# A nanobody against a bacterial SH3b domain

The target is an SH3b domain-containing protein from an unclassified Streptomyces, and the sequence used may be one domain of it.

Target sequence: MALTALTLMPLGGLAASAQAATPSQPAASVQPAAQPSWCGWKPGNNSHDPGQISYSYVNVRTGQGTQCNIVGGASSGQLVTVRCYTYNGAGEMWYYVDAGVTGWVIANSVYAAWTPVQC

The binder is a nanobody of 124 residues, with the starting sequence: QVQLQESGGGLVQPGGSLRLSCAASGRPAFNANMGWFRQAPGKGREFVASISLFDGSTDYTDSVKGRFTISRDNAKNTMYLQMNNLKPEDTATYYCARFFWLNPSTGTVSPYHWGQGTQVTVSS

Structure prediction before any mutation:
């Protein structure tokens, strides 16, 4: 009878692991801060133009607004690839970039070689 | 795309002068540095002079200071290099380019767009 109690833990664990579980789920112990549903956009229309970070430091985010989670950063002088631009709902221009990590930065933080394509 | 077109090269005697032009055309360039580089036969391209599109500040390699002057006419989207007191060692193909600074204090740059080049020959 006590031996079957040990198998109950695998059943509960099996259900959780049956989700194919995000075993490397980065927020397994901590849920990320909620962000608007429009964050995480990965545009398909990209020009891949040269660029350089102009700010001392800029956050690289999951989307085109400061409401979106930070996924990395870039520092002054760093060479980046500018993929495309968009305007957010506040009328601010943002670039989708490769800066060690792929994500979004405010456009004023980048010296772009030329006008990128619109996302 | 942006195209860079150099002109004004030629043959000149030592002590003479030339004025190079670099006209930019095509899609609008964002604020970026422009400059002149040169390549002598058998050598790599070396920095000569630059002008900032942001504040107009200039920089020169030591061997041309006091002899060469870089300038820009924003209305014509054209950059110039006035070369005075030319010497045989100034003989090279001169290229205009757009670049990012990697280290301004050492003159280290990352060029990303080049013109086709214009030949300058200083010879008696």
């Amino acid at each position: 009878m006590a031996l079957t109690a040990l198998t109950l833990m695998p059943l509960g664990g099996l259900a959780a692991s049956a989700q194919a579980a995000t075993p490397s789920q980065p927020a397994a112990s901590v849920q990320p801060a909620a962000q608007p549903s429009w964050c995480g956009w990965k545009p398909g229309n990209n020009s891949h133009d040269p660029g350089q970070i102009s700010y001392s430091y800029v956050n690289v985010r999951t989307g085109q607004g400061t409401q979106c989670n930070i996924v990395g950063g870039a520092s002054s002088g760093q060479l980046v690839t500018v993929r495309c631009y968009t305007y957010n709902g506040a009328g601010e221009m943002w670039y989708y970039v490769d800066a060690g990590v792929t994500g979004w930065v405010i456009a004023n933080s980048v010296y772009a070689a030329w006008t990128p394509v619109q996302c | 795309q942006v195209q860079l077109q150099e002109s004004g090269g030629g043959l000149v005697q030592p002590g003479g002068s030339l004025r190079l032009s670099c006209a930019a055309s095509g899609r609008p360039a964002f604020n970026a540095n422009m400059g002149w580089f040169r390549q002598a036969p058998g050598k790599g391209r070396e920095f000569v002079a630059s002008i900032s599109l942001f504040d107009g500040s200039t920089d020169y390699t030591d061997s041309v200071k006091g002899r060469f002057t870089i300038s820009r006419d924003n209305a014509k989207n054209t950059m110039y290099l006035q070369m005075n007191n030319l010497k045989p060692e100034d003989t090279a193909t001169y290229y205009c380019a757009r670049f990012f600074w990697l280290n301004p204090s050492t003159g280290t740059v990352s060029p990303y767009h080049w013109g086709q080049g214009t030949q300058v020959t200083v010879s008696s």

Numbering runs sequentially along each chain, without an antibody scheme, and substitutions always refer to the binder. All structures and binding effects here are predictions, and experiments might find otherwise.

The site combines strand residues of the target, including D49 to Q52, L79 and Y111, with its loop from A113 to T115. In CDR1 of the starting binder, R27 forms a salt bridge with target D49, rests against W114 and hydrogen bonds to the backbone of T115. CDR3 supplies mostly nonpolar contacts, along with hydrogen bonds from R98 to the backbone of target A113 and from the backbone of W101 to target Q52.

## CDR3 over the target's strands

The first variant, F to L at position 100, underperforms the starting design by a wide margin in silico. The binder's F100 lies across target P50, G51, Q52, L79 and Y111, whereas the leucine variant cannot be placed reliably. Leucine is also hydrophobic, so the broad, flat ring is probably what suits this patch.

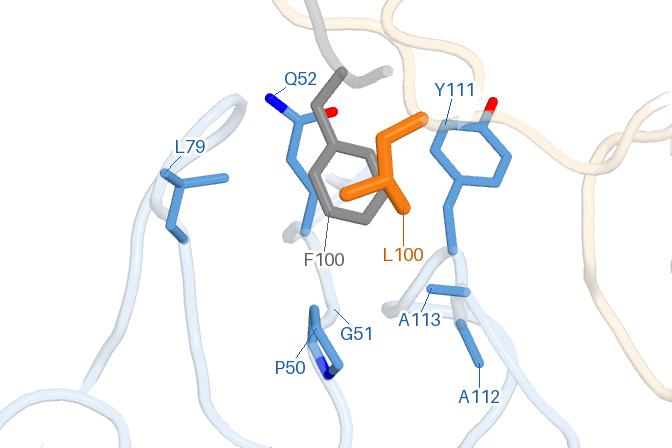
F to L at position 100 beside target P50, G51, Q52, L79 and Y111, with the old side chain gray, the new one orange and target residues blue. In every panel, a dashed line is a polar contact in that particular model; the text follows the consensus of the predictions, so the two can differ.

Combining F to L at position 100 with Y to H at position 112 also gives a large predicted loss. The binder's Y112 covers target P50, A113 and W114, and histidine offers a smaller, more polar ring. No dependable complex emerges, but L100 alone has that effect, so little can be said about histidine.

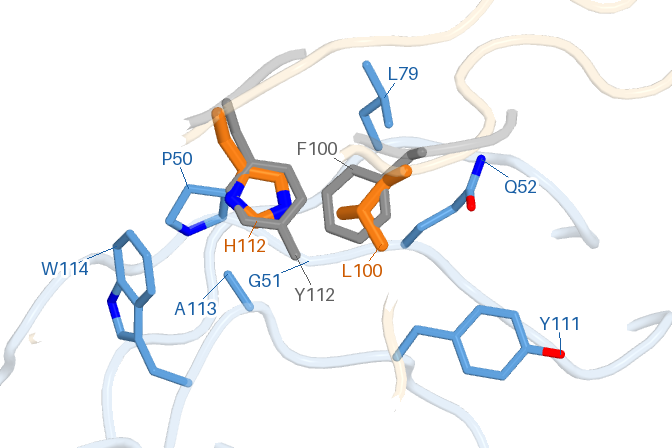
F to L at position 100 and Y to H at position 112, laid onto the earlier pose near target P50, Y111 and W114.

## CDR1 and CDR2 around the target's loop

With P to T at position 28 in CDR1 and F to R at position 54 in CDR2, predicted binding is essentially unchanged. The binder's P28 only grazes target W114, while T28 hydrogen bonds through its backbone to target T115. The binder's R54 reaches target Y111, where F54 has no lasting partner. These new contacts bring no net benefit, and the starting design remains the current lead.

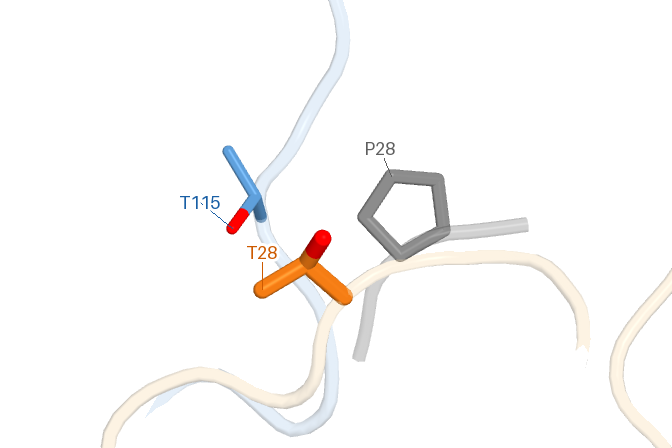
P to T at position 28 near target T115, with the old binder laid onto the new pose.

The next variant carries R to W at position 27, N to I at position 31 and W to K at position 101, and it underperforms badly in silico. Its placement is uncertain. Tryptophan cannot replace the salt bridge from binder R27 to target D49, which is one plausible cause. However, the binder also loses N31, which brushes target Y111, and W101, whose backbone bonds to target Q52, so the blame cannot be assigned.

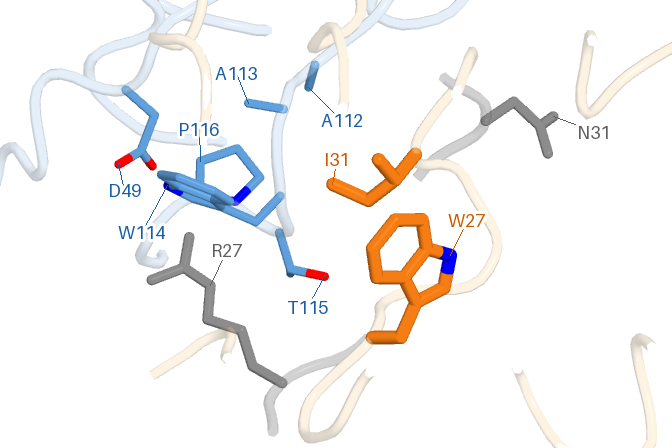
R to W at position 27 and N to I at position 31, laid onto the earlier pose near target D49, W114 and T115.

A large predicted loss follows P to Q at position 28. Proline has only a marginal contact with target W114, yet glutamine leaves the binder without a well-defined position. The contacts do not explain this. Since threonine is tolerated alongside R54, proline itself appears dispensable.

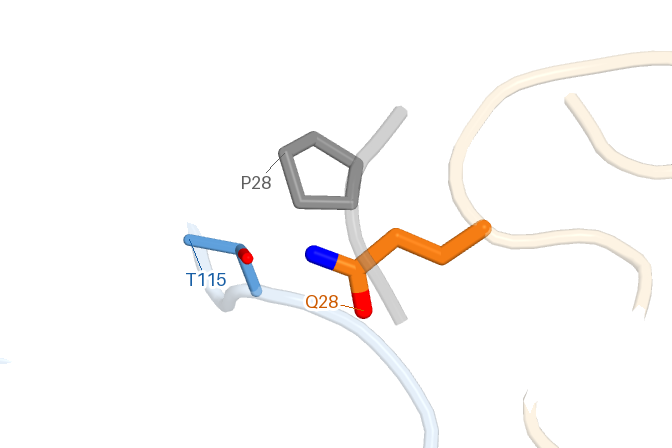
P to Q at position 28 near target T115.

## Target L79 and the neighbouring loops

S to Y at position 110, in CDR3, outperforms the starting design in silico. Serine scarcely reaches target L79, whereas tyrosine settles against it. The ring probably buries more of this hydrophobic side chain, which binder F100 and L102 also touch. This variant becomes the current lead.

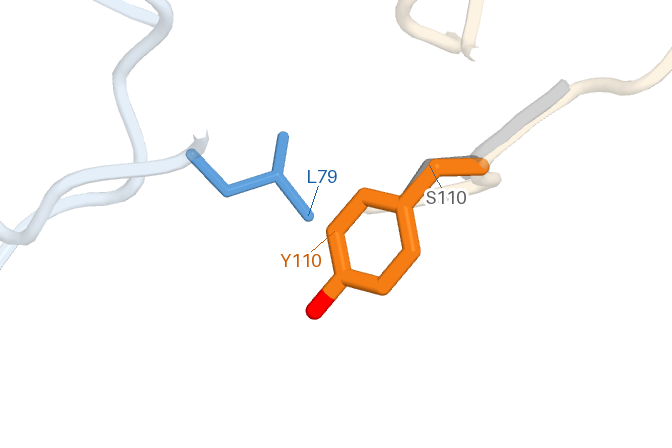
S to Y at position 110 beside target L79.

A to L at position 29, in CDR1, brings a predicted loss. Neither residue holds a contact with the target, so the contacts offer no explanation. In this setting, leucine may add hydrophobic surface with nothing to cover it.

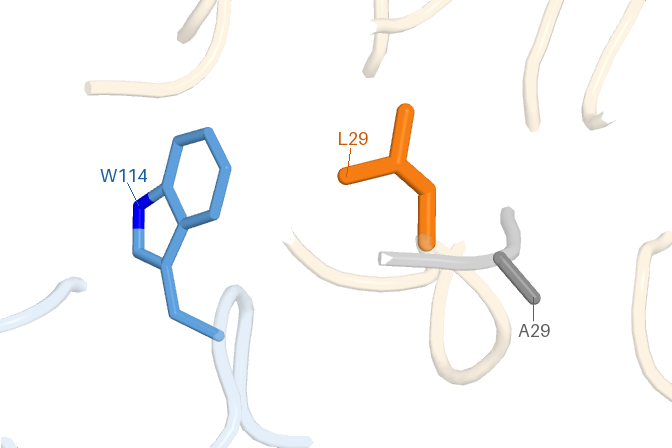
A to L at position 29 near target W114, with the old binder laid onto the new pose.

Together, R to W at position 98, F to I at position 100 and Y to F at position 112 heavily underperform the current lead in silico. In that lead, binder R98 skims target A113 and W114, F100 covers P50 to Q52 and L79, and Y112 meets P50 and A113. The variant has no reliable binding arrangement. Losing the ring at 100 fits the earlier leucine result, though the other substitutions may contribute.

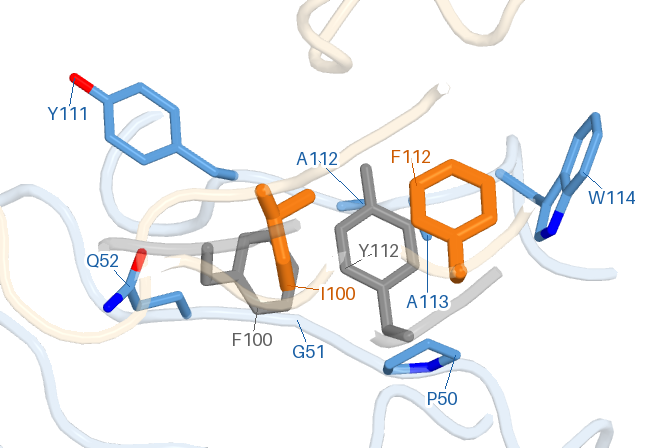
F to I at position 100 and Y to F at position 112 near target P50, G51, Q52 and A113.

For Y to Q at position 110, the predicted loss is large. A flexible polar amide replaces the ring lying on target L79, and the complex becomes poorly defined. Weaker nonpolar contact is probably only part of the reason, because the starting design docks with serine here.

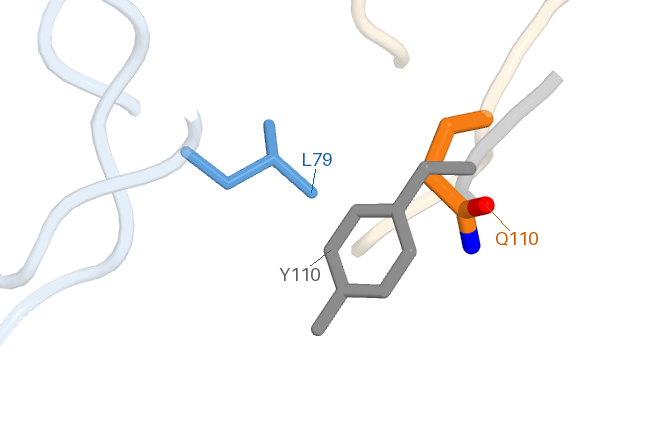
Y to Q at position 110 beside target L79.

Pairing F to L at position 100 with Y to I at position 110 underperforms sharply in silico. Both rings that touch target L79 become branched aliphatic groups, and no trustworthy placement results. L100 is already damaging alone, so isoleucine cannot be judged separately.

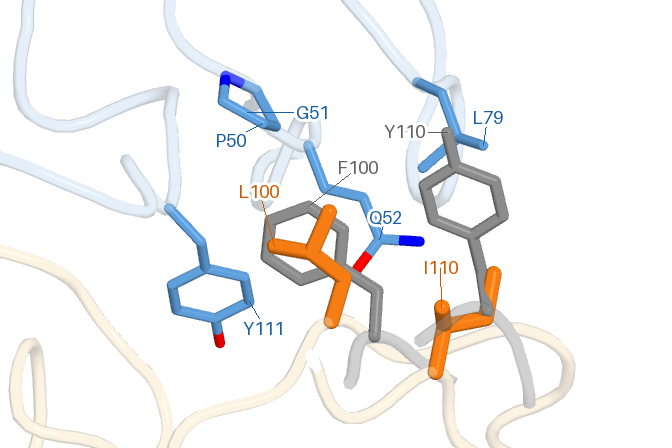
F to L at position 100 and Y to I at position 110 near target P50, Q52, L79 and Y111.

Y to W at position 110 yields a predicted loss. Tryptophan still rests on target L79, but its larger ring system finds no additional partner. Tyrosine may simply fit the available space better.

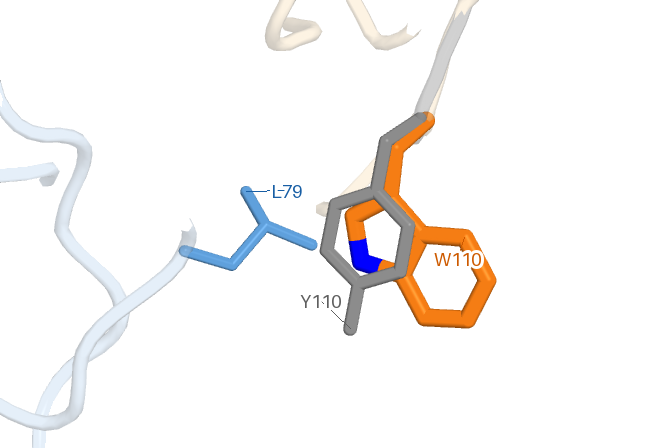
Y to W at position 110 beside target L79.

## CDR3 between target P50 and W114

H to W at position 113 underperforms the current lead in silico. Both residues contact target W114, but with tryptophan the binder shifts, bringing its R98 against W114 and its F100 against target A113. The extra bulk may force a less favorable fit despite those added contacts.

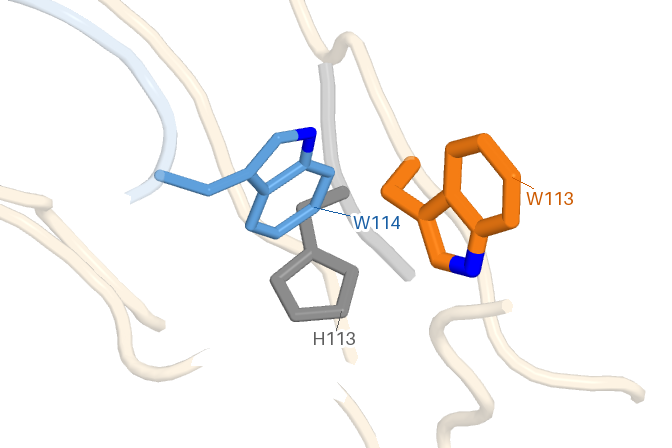
H to W at position 113 beside target W114.

F to M at position 100 produces a large predicted loss. The ring's contacts with target P50, G51, Q52 and L79 give way to an uncertain complex. A flexible hydrophobic chain serves no better than a branched one, which strengthens the inference that this surface prefers a ring.

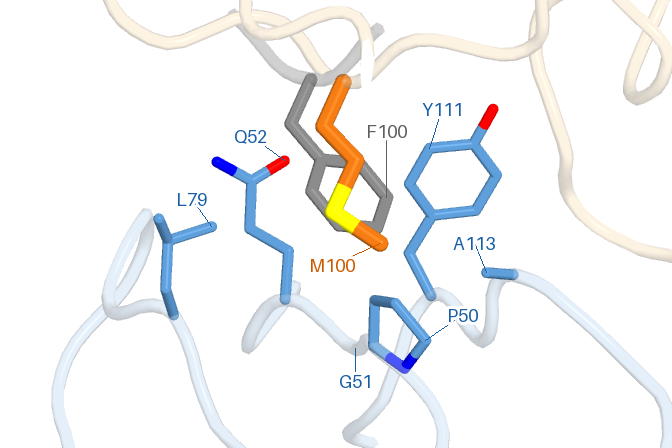
F to M at position 100 near target P50, G51, Q52, L79 and Y111.

Y to S at position 110 with Y to F at position 112 underperforms in silico. Serine again makes only faint contact with target L79. The binder moves, its F112 touches target W114 as well as P50 and A113, and its N31 bonds to the backbone of target A112. Undoing the earlier gain at 110 could account for the result, leaving the effect of F112 unresolved.

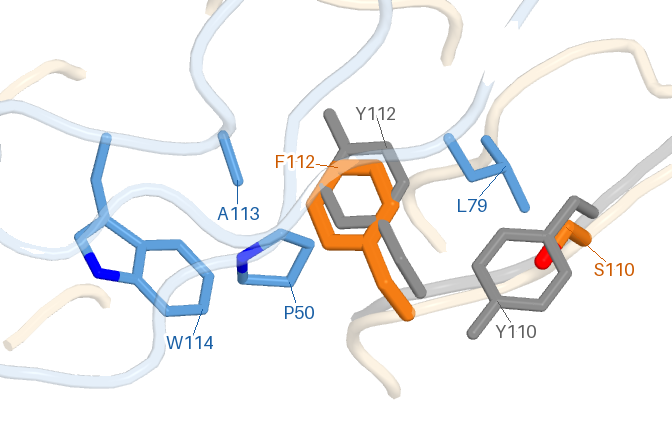
Y to S at position 110 and Y to F at position 112 near target P50, L79, A113 and W114.

The combination of R to Y at position 98, L to F at position 102 and Y to Q at position 112 gives a steep predicted loss. It removes a charge near target A113 and W114, enlarges a side chain against L79 and takes a ring away from P50 and A113. The variant cannot be positioned with confidence, and any of these changes could be responsible.

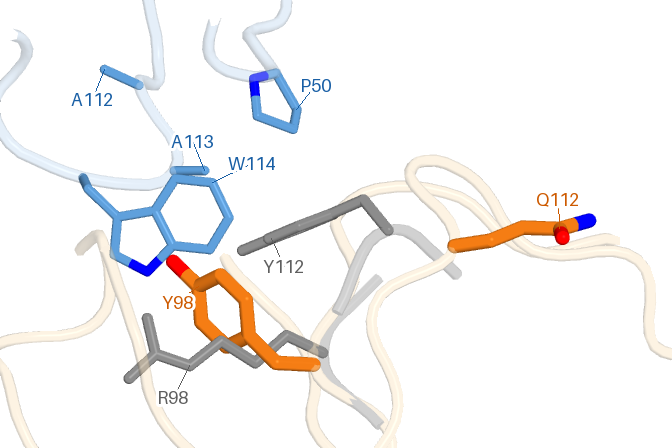
R to Y at position 98 and Y to Q at position 112, laid onto the earlier pose near target P50, A113 and W114.

## CDR1 beside target A112 to T115

P to T at position 28, F to R at position 30 and F to R at position 54 together outperform the current lead in silico. None of the replaced residues holds a steady contact in that lead. Now binder R30 hydrogen bonds to target Y95, lies along A112, W114 and T115, and pairs its backbone with that of A113. Arginine suits such a surface, having a long nonpolar stem and a polar tip.

The backbones of binder T28 and N31 pair with target T115 and A112 respectively, and binder A29 and R98 meet target W114. Binder R54 has no persistent partner. Because T28 and R54 were neutral together earlier, R30 is the likeliest source of the gain, although it is never tested alone. All three substitutions are carried forward.

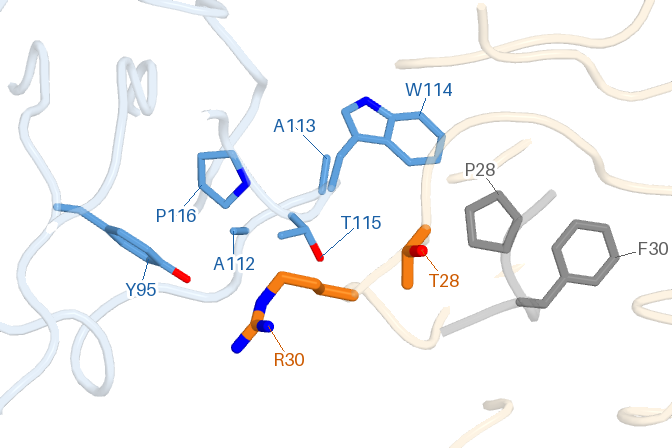
F to R at position 30 and P to T at position 28 near target Y95 and A112 to P116, with the old binder laid onto the new pose.

A to L at position 29 with Y to F at position 112 delivers a predicted gain. Leucine keeps alanine's contact with target W114, while phenylalanine retains target P50 and A113 but gives up W114. Binder T28 now rests against target T115, binder N31 bonds to the backbone of target V110 and touches Y111, and binder F100 leaves target A113.

Leucine was unfavorable when position 29 had no partner, but it may be useful now that CDR1 sits against target W114. The two substitutions cannot be credited separately, and both are kept.

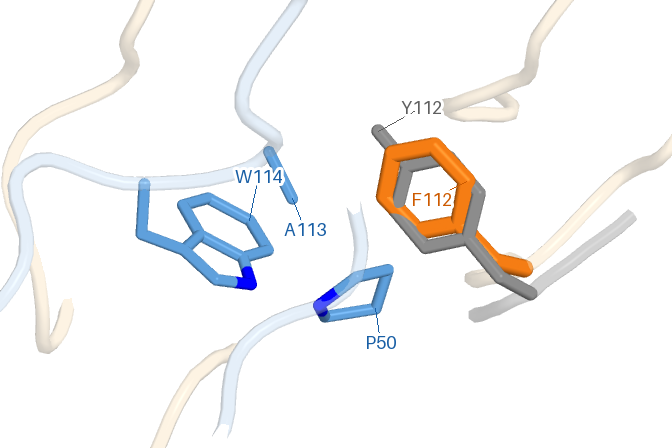
Y to F at position 112 beside target P50, A113 and W114.

## The assembled interface

This last variant is the best overall, far outperforming the starting design in silico, with a confidently modelled interface. It carries T28, L29, R30, R54, Y110 and F112.

Final sequence: QVQLQESGGGLVQPGGSLRLSCAASGRTLRNANMGWFRQAPGKGREFVASISLRDGSTDYTDSVKGRFTISRDNAKNTMYLQMNNLKPEDTATYYCARFFWLNPSTGTVYPFHWGQGTQVTVSS

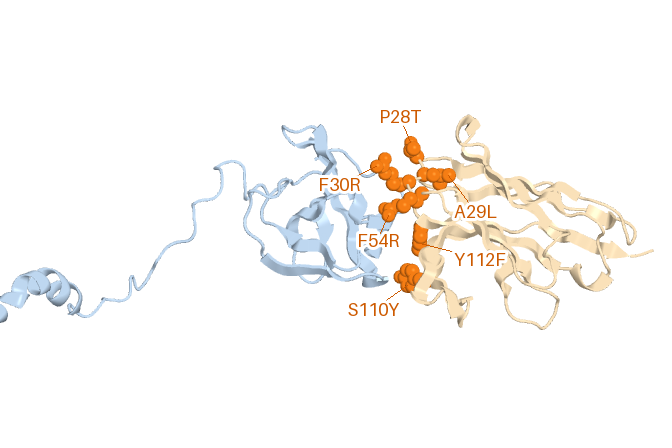
The final complex, with the target pale blue, the binder pale orange and the side chains that differ from the start as orange spheres.

## What the target wants from a binder

The predictions favor aromatic cover on the target's strands. The clearest requirement is phenylalanine at binder position 100, spanning target P50 to Q52, L79 and Y111. Tyrosine is the best residue tried at 110, against target L79, and position 112 accommodates tyrosine or phenylalanine over target P50 and A113.

They also favor a CDR1 that follows the target's backbone from A112 to T115, with hydrogen bonds from the main chain of binder T28, R30, N31 and A32. Arginine at 27 complements target D49, arginine at 30 reaches target Y95, and leucine at 29 appears suitable once it can meet target W114. In the final model, binder R54 also touches target Y111 and bonds to target S54 and the backbone of N108 and V110, though its own contribution is unknown.

The predictions disfavor non-aromatic replacements at binder position 100, glutamine at 28 or 110, and tryptophan at 110 or 113. Added bulk or extra contacts do not by themselves improve predicted binding, and a substitution is worth reassessing when its loop gains new partners.